Side-chain requirements of a nanobody interface with a cupin domain

The target is an (S)-ureidoglycine aminohydrolase cupin domain-containing protein from Pseudomonadota, and the sequence used may represent a single domain of it. The site addressed by the binder, a nanobody (VHH), is formed by several β-strands and adjoining loop residues.

Target sequence: MKHDQSRLVRIDPGPLKHPVPGKPRRPISGDAAFRTETAFEGLAGKAEAGVWESTAGSFQANTTGYVEFGHIVEGAARLVDPDGTVHELVPGSSFVMPEGYTGRWEVDQFVKKIYFISRQG

Starting nanobody: EVKLVESGGGLVQPGGSLRLSCAASGRISSIDLTGWYRQTPGKQRDLVAGIFSDGVTWYGDSVKGRFTISRDNTKNTVYLQMNSLKPEDTAVYYCAAMSFFEEGYIPTIYWGQGTQVTVSS

Structure prediction before any mutation:
Amino acid sequence: MKHDQSRLVRIDPGPLKHPVPGKPRRPISGDAAFRTETAFEGLAGKAEAGVWESTAGSFQANTTGYVEFGHIVEGAARLVDPDGTVHELVPGSSFVMPEGYTGRWEVDQFVKKIYFISRQG
Amino acid sequence: EVKLVESGGGLVQPGGSLRLSCAASGRISSIDLTGWYRQTPGKQRDLVAGIFSDGVTWYGDSVKGRFTISRDNTKNTVYLQMNSLKPEDTAVYYCAAMSFFEEGYIPTIYWGQGTQVTVSS
């Protein structure tokens, strides 16, 4: 088991210790590189929390099958809705991407967030 | 479900080479990243090399330039060519297949059984 159920799991947004590399599945422009460190997985994989980073680039956001809460801790990004509405995200910004959100991320340099994901069963 | 079977481990002298194989079967079309972790007793598994579904490769700093990851799509097999082996490369090597969310998170990891690599004179 990855975690003792009787212990609080802390999410440390500092330097990542064991990040897993990633890249956008649906890039739009640039060469964004992701680094993700999962801090918690529960409810048989339906709940996940961790830290995610991206370098510069633009890519689709698609939350088919899950809801995401996110909180920006470093850097900046935009989330752009399908109708073109721009949401500026800076350190301290919190947001929810509802299930089925199909906007896009725009990252000019770097962004780091804490996230929580709840997946449909 | 995804099943992974590793082979190719063994005993080799310092400076030698080994090639690890990881044969995948099952619902492999959803796999975004296949890679190799290694683990020494009492320590966490560390990702040493990975290959994305589009063929892009990733290497950890300790193996860059010495290890090469590749894939044969006709056999659904990923290979890790390990050259210039050192005693510190001694570990159990695990194949891992990872299925990401749309944004490249790591939602599910399938593990192989592991294969021992020992570098000793």
């Amino acid at each position: 088991m990855k975690h003792d159920q009787s212990r609080l799991v802390r999410i440390d947004p500092g330097p990542l210790k064991h990040p897993v590399p990633g890249k956008p599945r649906r890039p739009i422009s640039g060469d964004a590189a992701f680094r993700t460190e999962t801090a918690f997985e529960g409810l048989a994989g339906k709940a996940e929390a961790g830290v995610w980073e991206s370098t510069a680039g633009s890519f689709q956001a698609n939350t088919t099958g899950y809801v995401e809460f996110g909180h920006i801790v470093e850097g900046a990004a935009r989330l752009v809705d399908p109708d073109g509405t721009v949401h500026e995200l800076v350190p301290g910004s919190s947001f929810v991407m509802p299930e089925g959100y199909t906007g896009r991320w725009e990252v000019d340099q770097f962004v780091k967030k804490i996230y929580f994901i709840s997946r449909q069963g | 479900e995804v099943k992974l079977v590793e082979s190719g481990g063994g005993l080799v002298q310092p400076g030698g080479s080994l090639r690890l194989s990881c044969a995948a079967s099952g619902r492999i079309s959803s796999i975004d990243l296949t890679g190799w972790y290694r683990q020494t007793p009492g320590k966490q598994r560390d990702l040493v090399a990975g290959i994305f579904s589009d063929g892009v490769t990733w290497y950890g700093d300790s193996v860059k330039g010495r290890f090469t990851i590749s894939r044969d799509n006709t056999k659904n097999t990923v290979y890790l060519q390990m050259n210039s082996l050192k005693p510190e490369d001694t570990a159990v090597y695990y194949c891992a297949a990872m299925s990401f969310f749309e944004e490249g998170y790591i939602p599910t990891i399938y593990w192989g059984q592991g294969t021992q690599v020992t570098v000793s004179s």

Residues are numbered sequentially along each chain, without an antibody numbering scheme. One part of the site lies between target His18 and Arg26, where nonpolar Val20, Pro21 and Gly22 lead into a loop bearing Lys23, Arg25 and Arg26. The other is a strand surface that mixes aromatic and aliphatic residues, including Trp52, Tyr66, Tyr115 and Ile117, with charged Glu48, Glu68, Lys113 and Arg119.

All structures and effects on binding are computed, not measured, and rest on a prediction model's assessment of the interface. Each variant is made from and compared with the template, the best design up to that point.

1. Leu33Ala, in CDR1, reduces predicted binding. The leucine only grazes target Val20 and Pro21, yet with alanine the nanobody cannot be placed reliably. Such light contact hardly explains the loss, although leucine may also support the binder's own loops. Leu33 is kept.

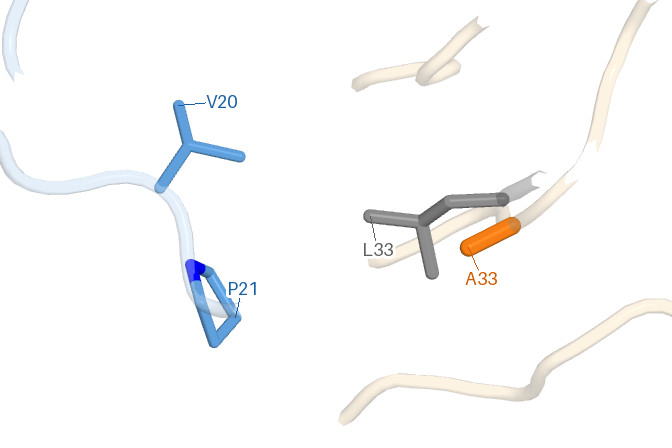
Leu33Ala beside target Val20 and Pro21, with the old side chain in gray, the new one in orange and target residues in blue. Only one of the repeated predictions is pictured each time, with dashes for its possible hydrogen bonds; a bond that most other predictions lack is treated as absent in the text.

2. Leu33Trp also comes out behind in the prediction. The large indole yields no dependable model of the complex, so there is no sign of better packing on target Val20 and Pro21. Since a smaller and a larger residue both lose, the position may need something close to leucine in size.

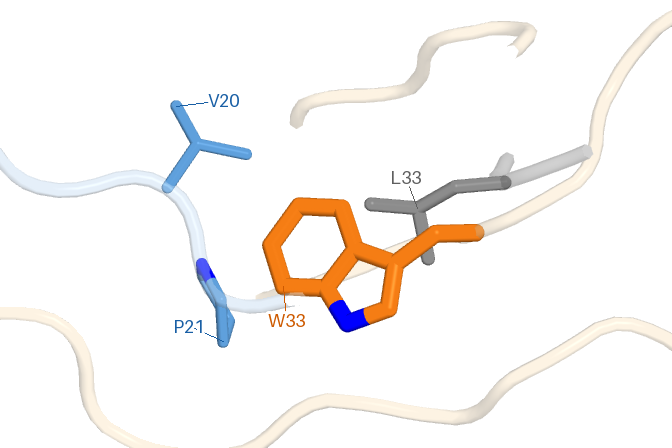
Leu33Trp with target Val20 and Pro21.

3. Phe52Asp, in CDR2, is disfavored by the calculation. The template's ring lies against target Gly22 and Lys23, whereas the variant's binding geometry is uncertain. A carboxylate could in principle pair with the lysine, but apparently does not compensate for losing a broad nonpolar surface.

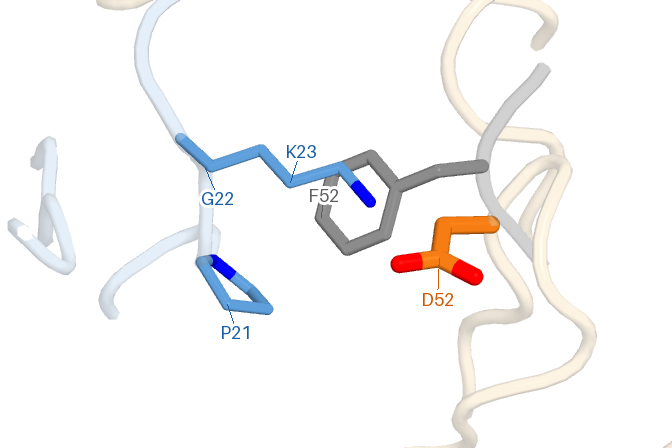
Phe52Asp with target Pro21, Gly22 and Lys23.

4. With Asp32Lys, in CDR1, predicted affinity falls. The aspartate forms a salt bridge with target Arg25, and reversing its charge leaves no well-defined complex. Loss of the ion pair is a plausible cause, perhaps compounded by repulsion from the basic loop.

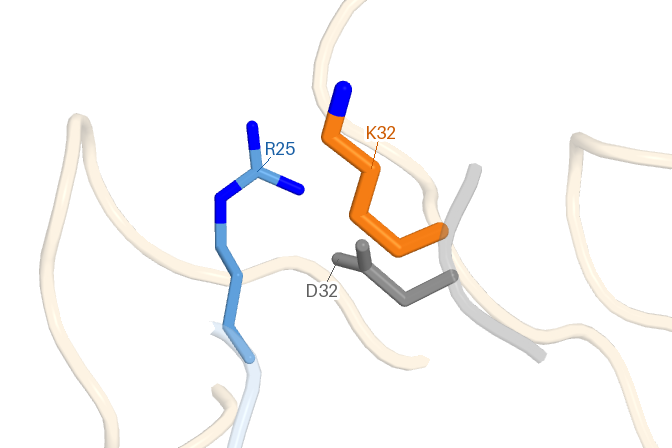
Asp32Lys with target Arg25.

5. Asp32Trp likewise reduces predicted binding, and the nanobody's placement is again unresolved. Tryptophan is neutral, so repulsion cannot account for both results at this position. The mutations share the loss of a negative partner for target Arg25, which suggests that the salt bridge matters. Asp32 stays.

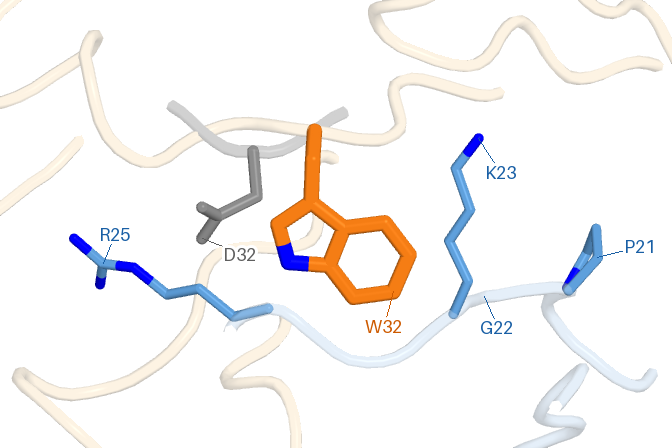
Asp32Trp with target Pro21, Gly22, Lys23 and Arg25.

6. Glu103Trp, in CDR3, leaves predicted binding essentially unchanged. The glutamate rests against target Ala61, while tryptophan contacts Asn62 and Tyr66 and hydrogen-bonds to the Asn62 backbone. These new contacts bring no net advantage, and the template retains Glu103.

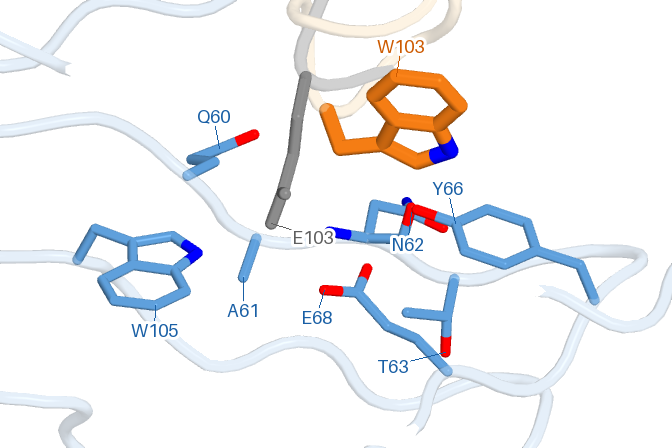
Glu103Trp among target residues including Ala61, Asn62 and Tyr66.

7. Phe52Gln comes out behind in the prediction. It removes the ring that covers target Gly22 and Lys23, and no trustworthy arrangement of the chains emerges. As neutral glutamine and charged aspartate both lose, the missing aromatic surface is a likelier explanation than charge.

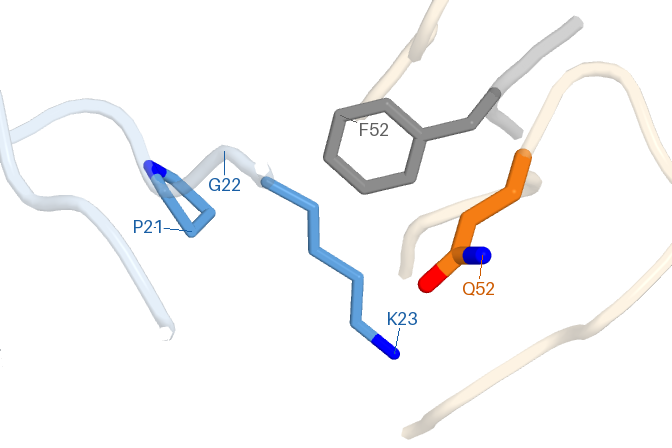
Phe52Gln with target Pro21, Gly22 and Lys23.

8. With Glu102Gly, in CDR3, predicted affinity rises sharply. The glutamate forms a salt bridge with target Arg26 and touches Asn62; glycine instead makes a backbone hydrogen bond to Arg25. Further along the loop, binder Ile106 now meets target Glu48, and binder Pro107 meets target Val20. Glycine permits backbone conformations that other residues disfavor, and may let CDR3 settle in a way that outweighs the lost ion pair. This variant becomes the template.

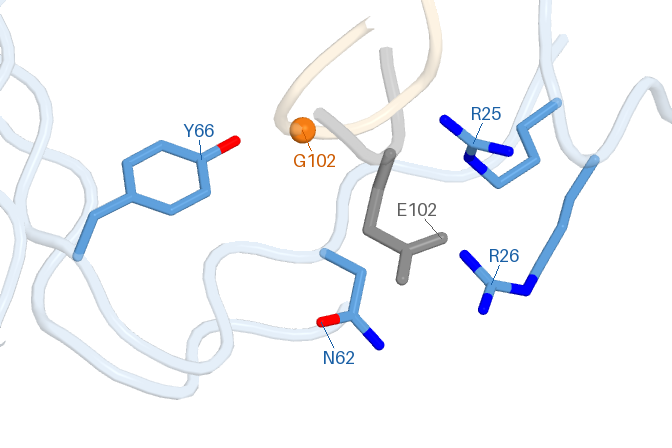
Glu102Gly with target Arg25, Arg26, Asn62 and Tyr66.

9. Ile109Trp, near the end of CDR3, is strongly disfavored by the calculation. Isoleucine makes only marginal contact with target Val20, and the tryptophan variant cannot be positioned with confidence. The indole may crowd the interface or distort the loop, but the contacts do not establish a cause.

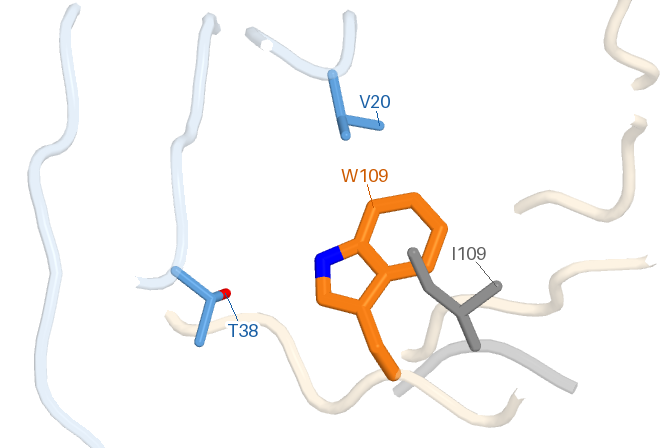
Ile109Trp with target Val20 and Thr38.

10. Met98Ile, near the start of CDR3, improves predicted binding. Methionine merely brushes target Val20, whereas isoleucine packs against it. A branched, less flexible side chain plausibly fits this small hydrophobic surface better. Ile98 joins Gly102 in the template.

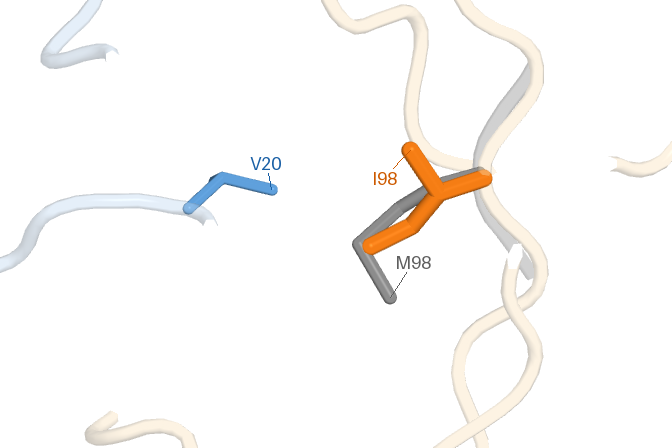
Met98Ile with target Val20.

11. Predicted affinity falls with Phe100Tyr, in CDR3. Both residues contact target Val20 and Gly22 and make a backbone hydrogen bond to Arg25, and tyrosine adds a hydrogen bond to the Pro21 backbone. The contacts thus leave the loss unexplained, although removing water from the hydroxyl may cost more than its bond returns. Phe100 is retained.

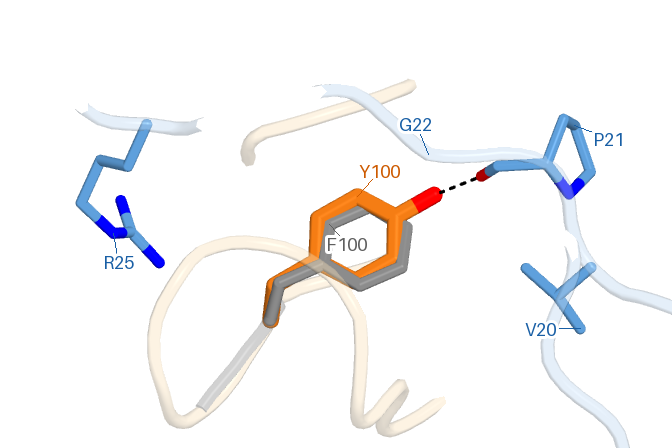
Phe100Tyr with target Val20, Pro21, Gly22 and Arg25.

12. Ile106Thr, in CDR3, comes out about level in the prediction. In the present template, isoleucine lies against target Tyr115 and Ile117, while threonine contacts Glu48 and Tyr115. Target Ile117 also loses binder Phe101 as a partner and gains Tyr105. Packing seems to be redistributed without net benefit, and Ile106 stays.

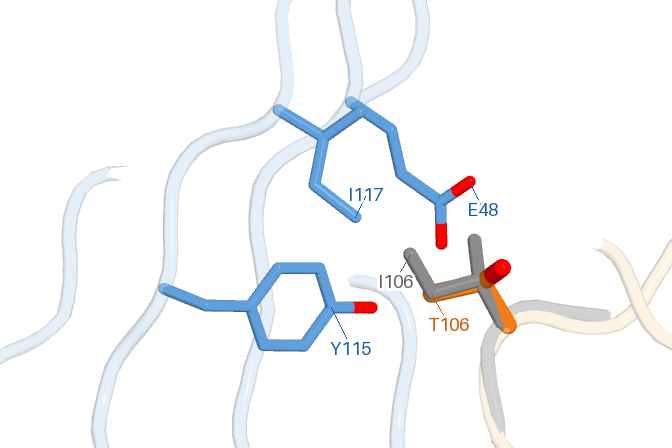
Ile106Thr with target Glu48, Tyr115 and Ile117.

13. Pro107Arg, in CDR3, greatly improves predicted binding. The local contacts do not explain this: proline packs against target Val20 and Thr36, whereas arginine sits near the like charge of target Arg119. Elsewhere, binder Phe101 gains contact with target Glu48, and binder Ile98 loses its packing on Val20. Binder Glu103 gives up a salt bridge to Arg26 and a backbone-to-backbone bond with Arg25, but gains packing on Pro24 and a side-chain hydrogen bond to the Arg25 backbone. Release of proline's backbone constraint may allow a better overall fit, although no other replacement tests this idea. Arg107 is carried forward.

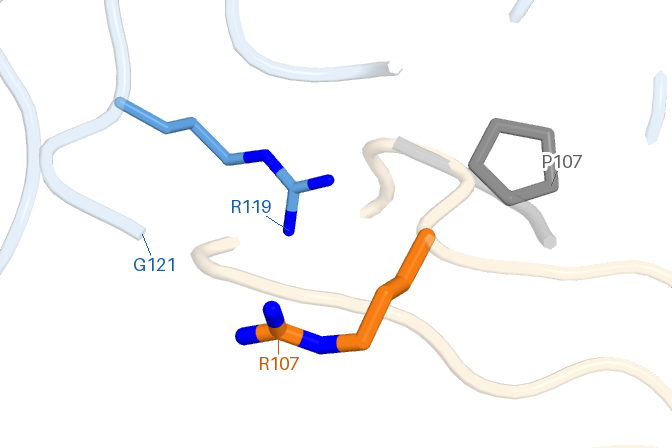
Pro107Arg with target Arg119 and Gly121, the old binder superimposed on the new pose.

14. Phe52Gln, made now in the template containing Ile98, Gly102 and Arg107, comes out far behind in the prediction. Phenylalanine spans target Pro21, Gly22 and Lys23, but glutamine reaches only Lys23. Binder Val56 also loses contact with target Lys23, as does binder Ile106 with target Thr36. Together with the earlier mutations here, this suggests that the ring helps seat the whole nanobody.

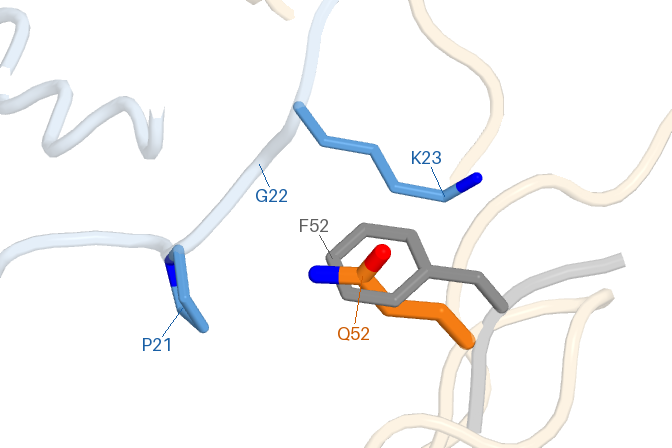
Phe52Gln beside target Pro21, Gly22 and Lys23.

15. Tyr105Lys, in CDR3, reduces predicted binding. Tyrosine nestles among target Trp52, Tyr66, Glu68, Tyr115 and Ile117 and hydrogen-bonds to Glu68 and Lys113. Lysine retains packing on Tyr115 and Ile117 and forms a salt bridge with Glu68, but brings its positive charge near Lys113. Binder Phe101 and Ile106 also lose their respective contacts with target Glu48 and Thr36. Tyrosine probably suits this pocket because its ring fits the aromatic lining and its neutral hydroxyl can engage both charges.

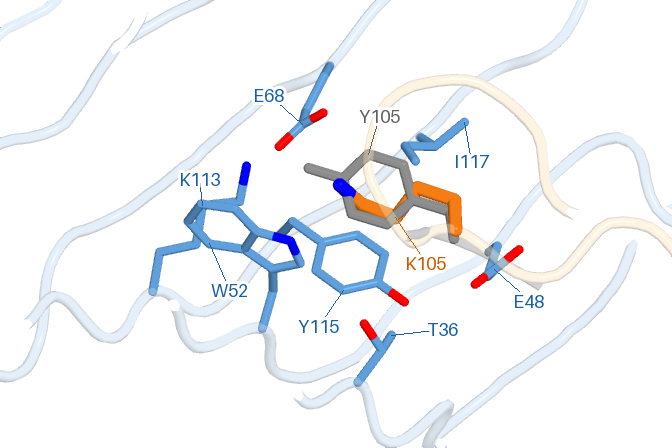
Tyr105Lys among target residues including Trp52, Glu68, Lys113, Tyr115 and Ile117.

16. Phe101Trp, in CDR3, is disfavored by the calculation. Phenylalanine contacts target Glu48, Tyr66, Ile117 and Arg119, of which tryptophan keeps only Arg119. The larger ring appears unable to occupy the same space, and Phe101 remains.

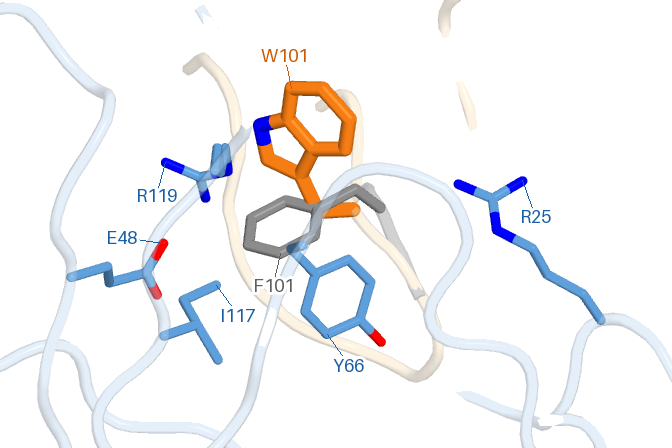
Phe101Trp with target Arg25, Glu48, Tyr66, Ile117 and Arg119.

17. When Phe100Tyr is repeated on the current template, predicted affinity again falls. Phenylalanine here packs against target Val20 and makes a backbone hydrogen bond to Arg25. Tyrosine exchanges these for contact with Gly22 and a hydrogen bond to the Pro21 backbone, while binder Ile106 loses target Thr36. The hydroxyl finds the same partner in both backgrounds without benefit, suggesting that a nonpolar ring suits this position better. The mutation is not adopted.

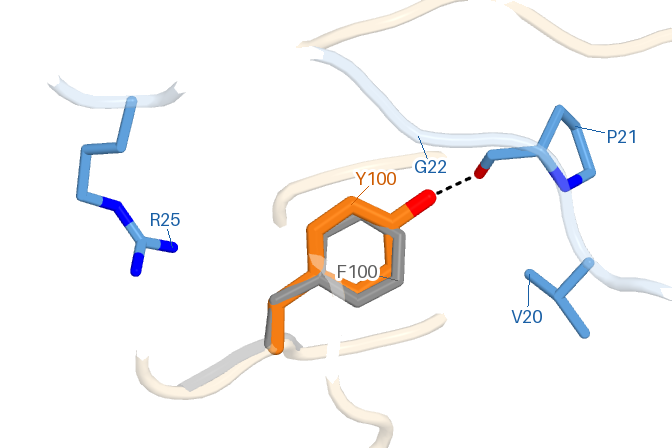
Phe100Tyr beside target Val20, Pro21, Gly22 and Arg25.

The best design overall is variant 13, which carries Met98Ile, Glu102Gly and Pro107Arg. It comes out far ahead of the starting nanobody in the prediction, and its interface is modelled with confidence.

Final nanobody: EVKLVESGGGLVQPGGSLRLSCAASGRISSIDLTGWYRQTPGKQRDLVAGIFSDGVTWYGDSVKGRFTISRDNTKNTVYLQMNSLKPEDTAVYYCAAISFFGEGYIRTIYWGQGTQVTVSS

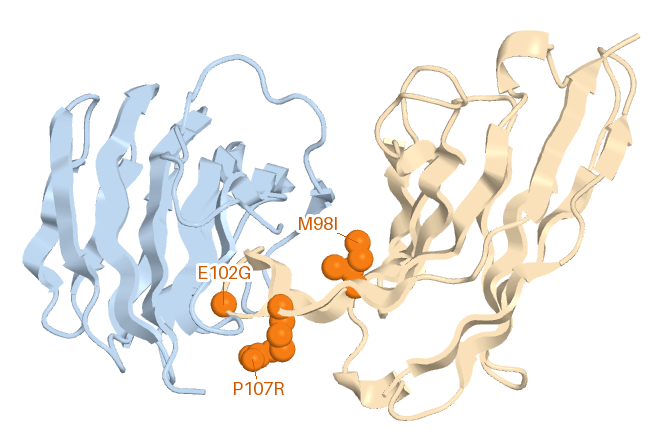
The whole final complex, with the target in pale blue, the binder in pale orange and the side chains that differ from the start as orange spheres.

The predictions favor a binder that brings closely fitting aromatic residues to both parts of this site. Binder Phe52 and Phe100 cover the target stretch from Val20 to Lys23, supported by medium-sized Leu33. On the strand surface, Phe101 reaches target Tyr66 and Ile117, and Tyr105 combines ring packing with hydrogen bonds to Glu68 and Lys113. The basic loop is matched by acidic binder residues: Asp32 pairs with Arg25, and Asp54, which is not varied, pairs with Lys23.

Within CDR3, the calculation prefers isoleucine to methionine at 98, glycine to glutamate at 102 and arginine to proline at 107, the latter two possibly through loop conformation. Positions 103 and 106 each tolerate the one substitution tried. The changes to avoid, according to the predictions, are removal of the acid at 32, a much smaller or larger residue at 33, polar replacements at 52, an added hydroxyl at 100, lysine at 105, and the bulk of tryptophan at 101 or 109.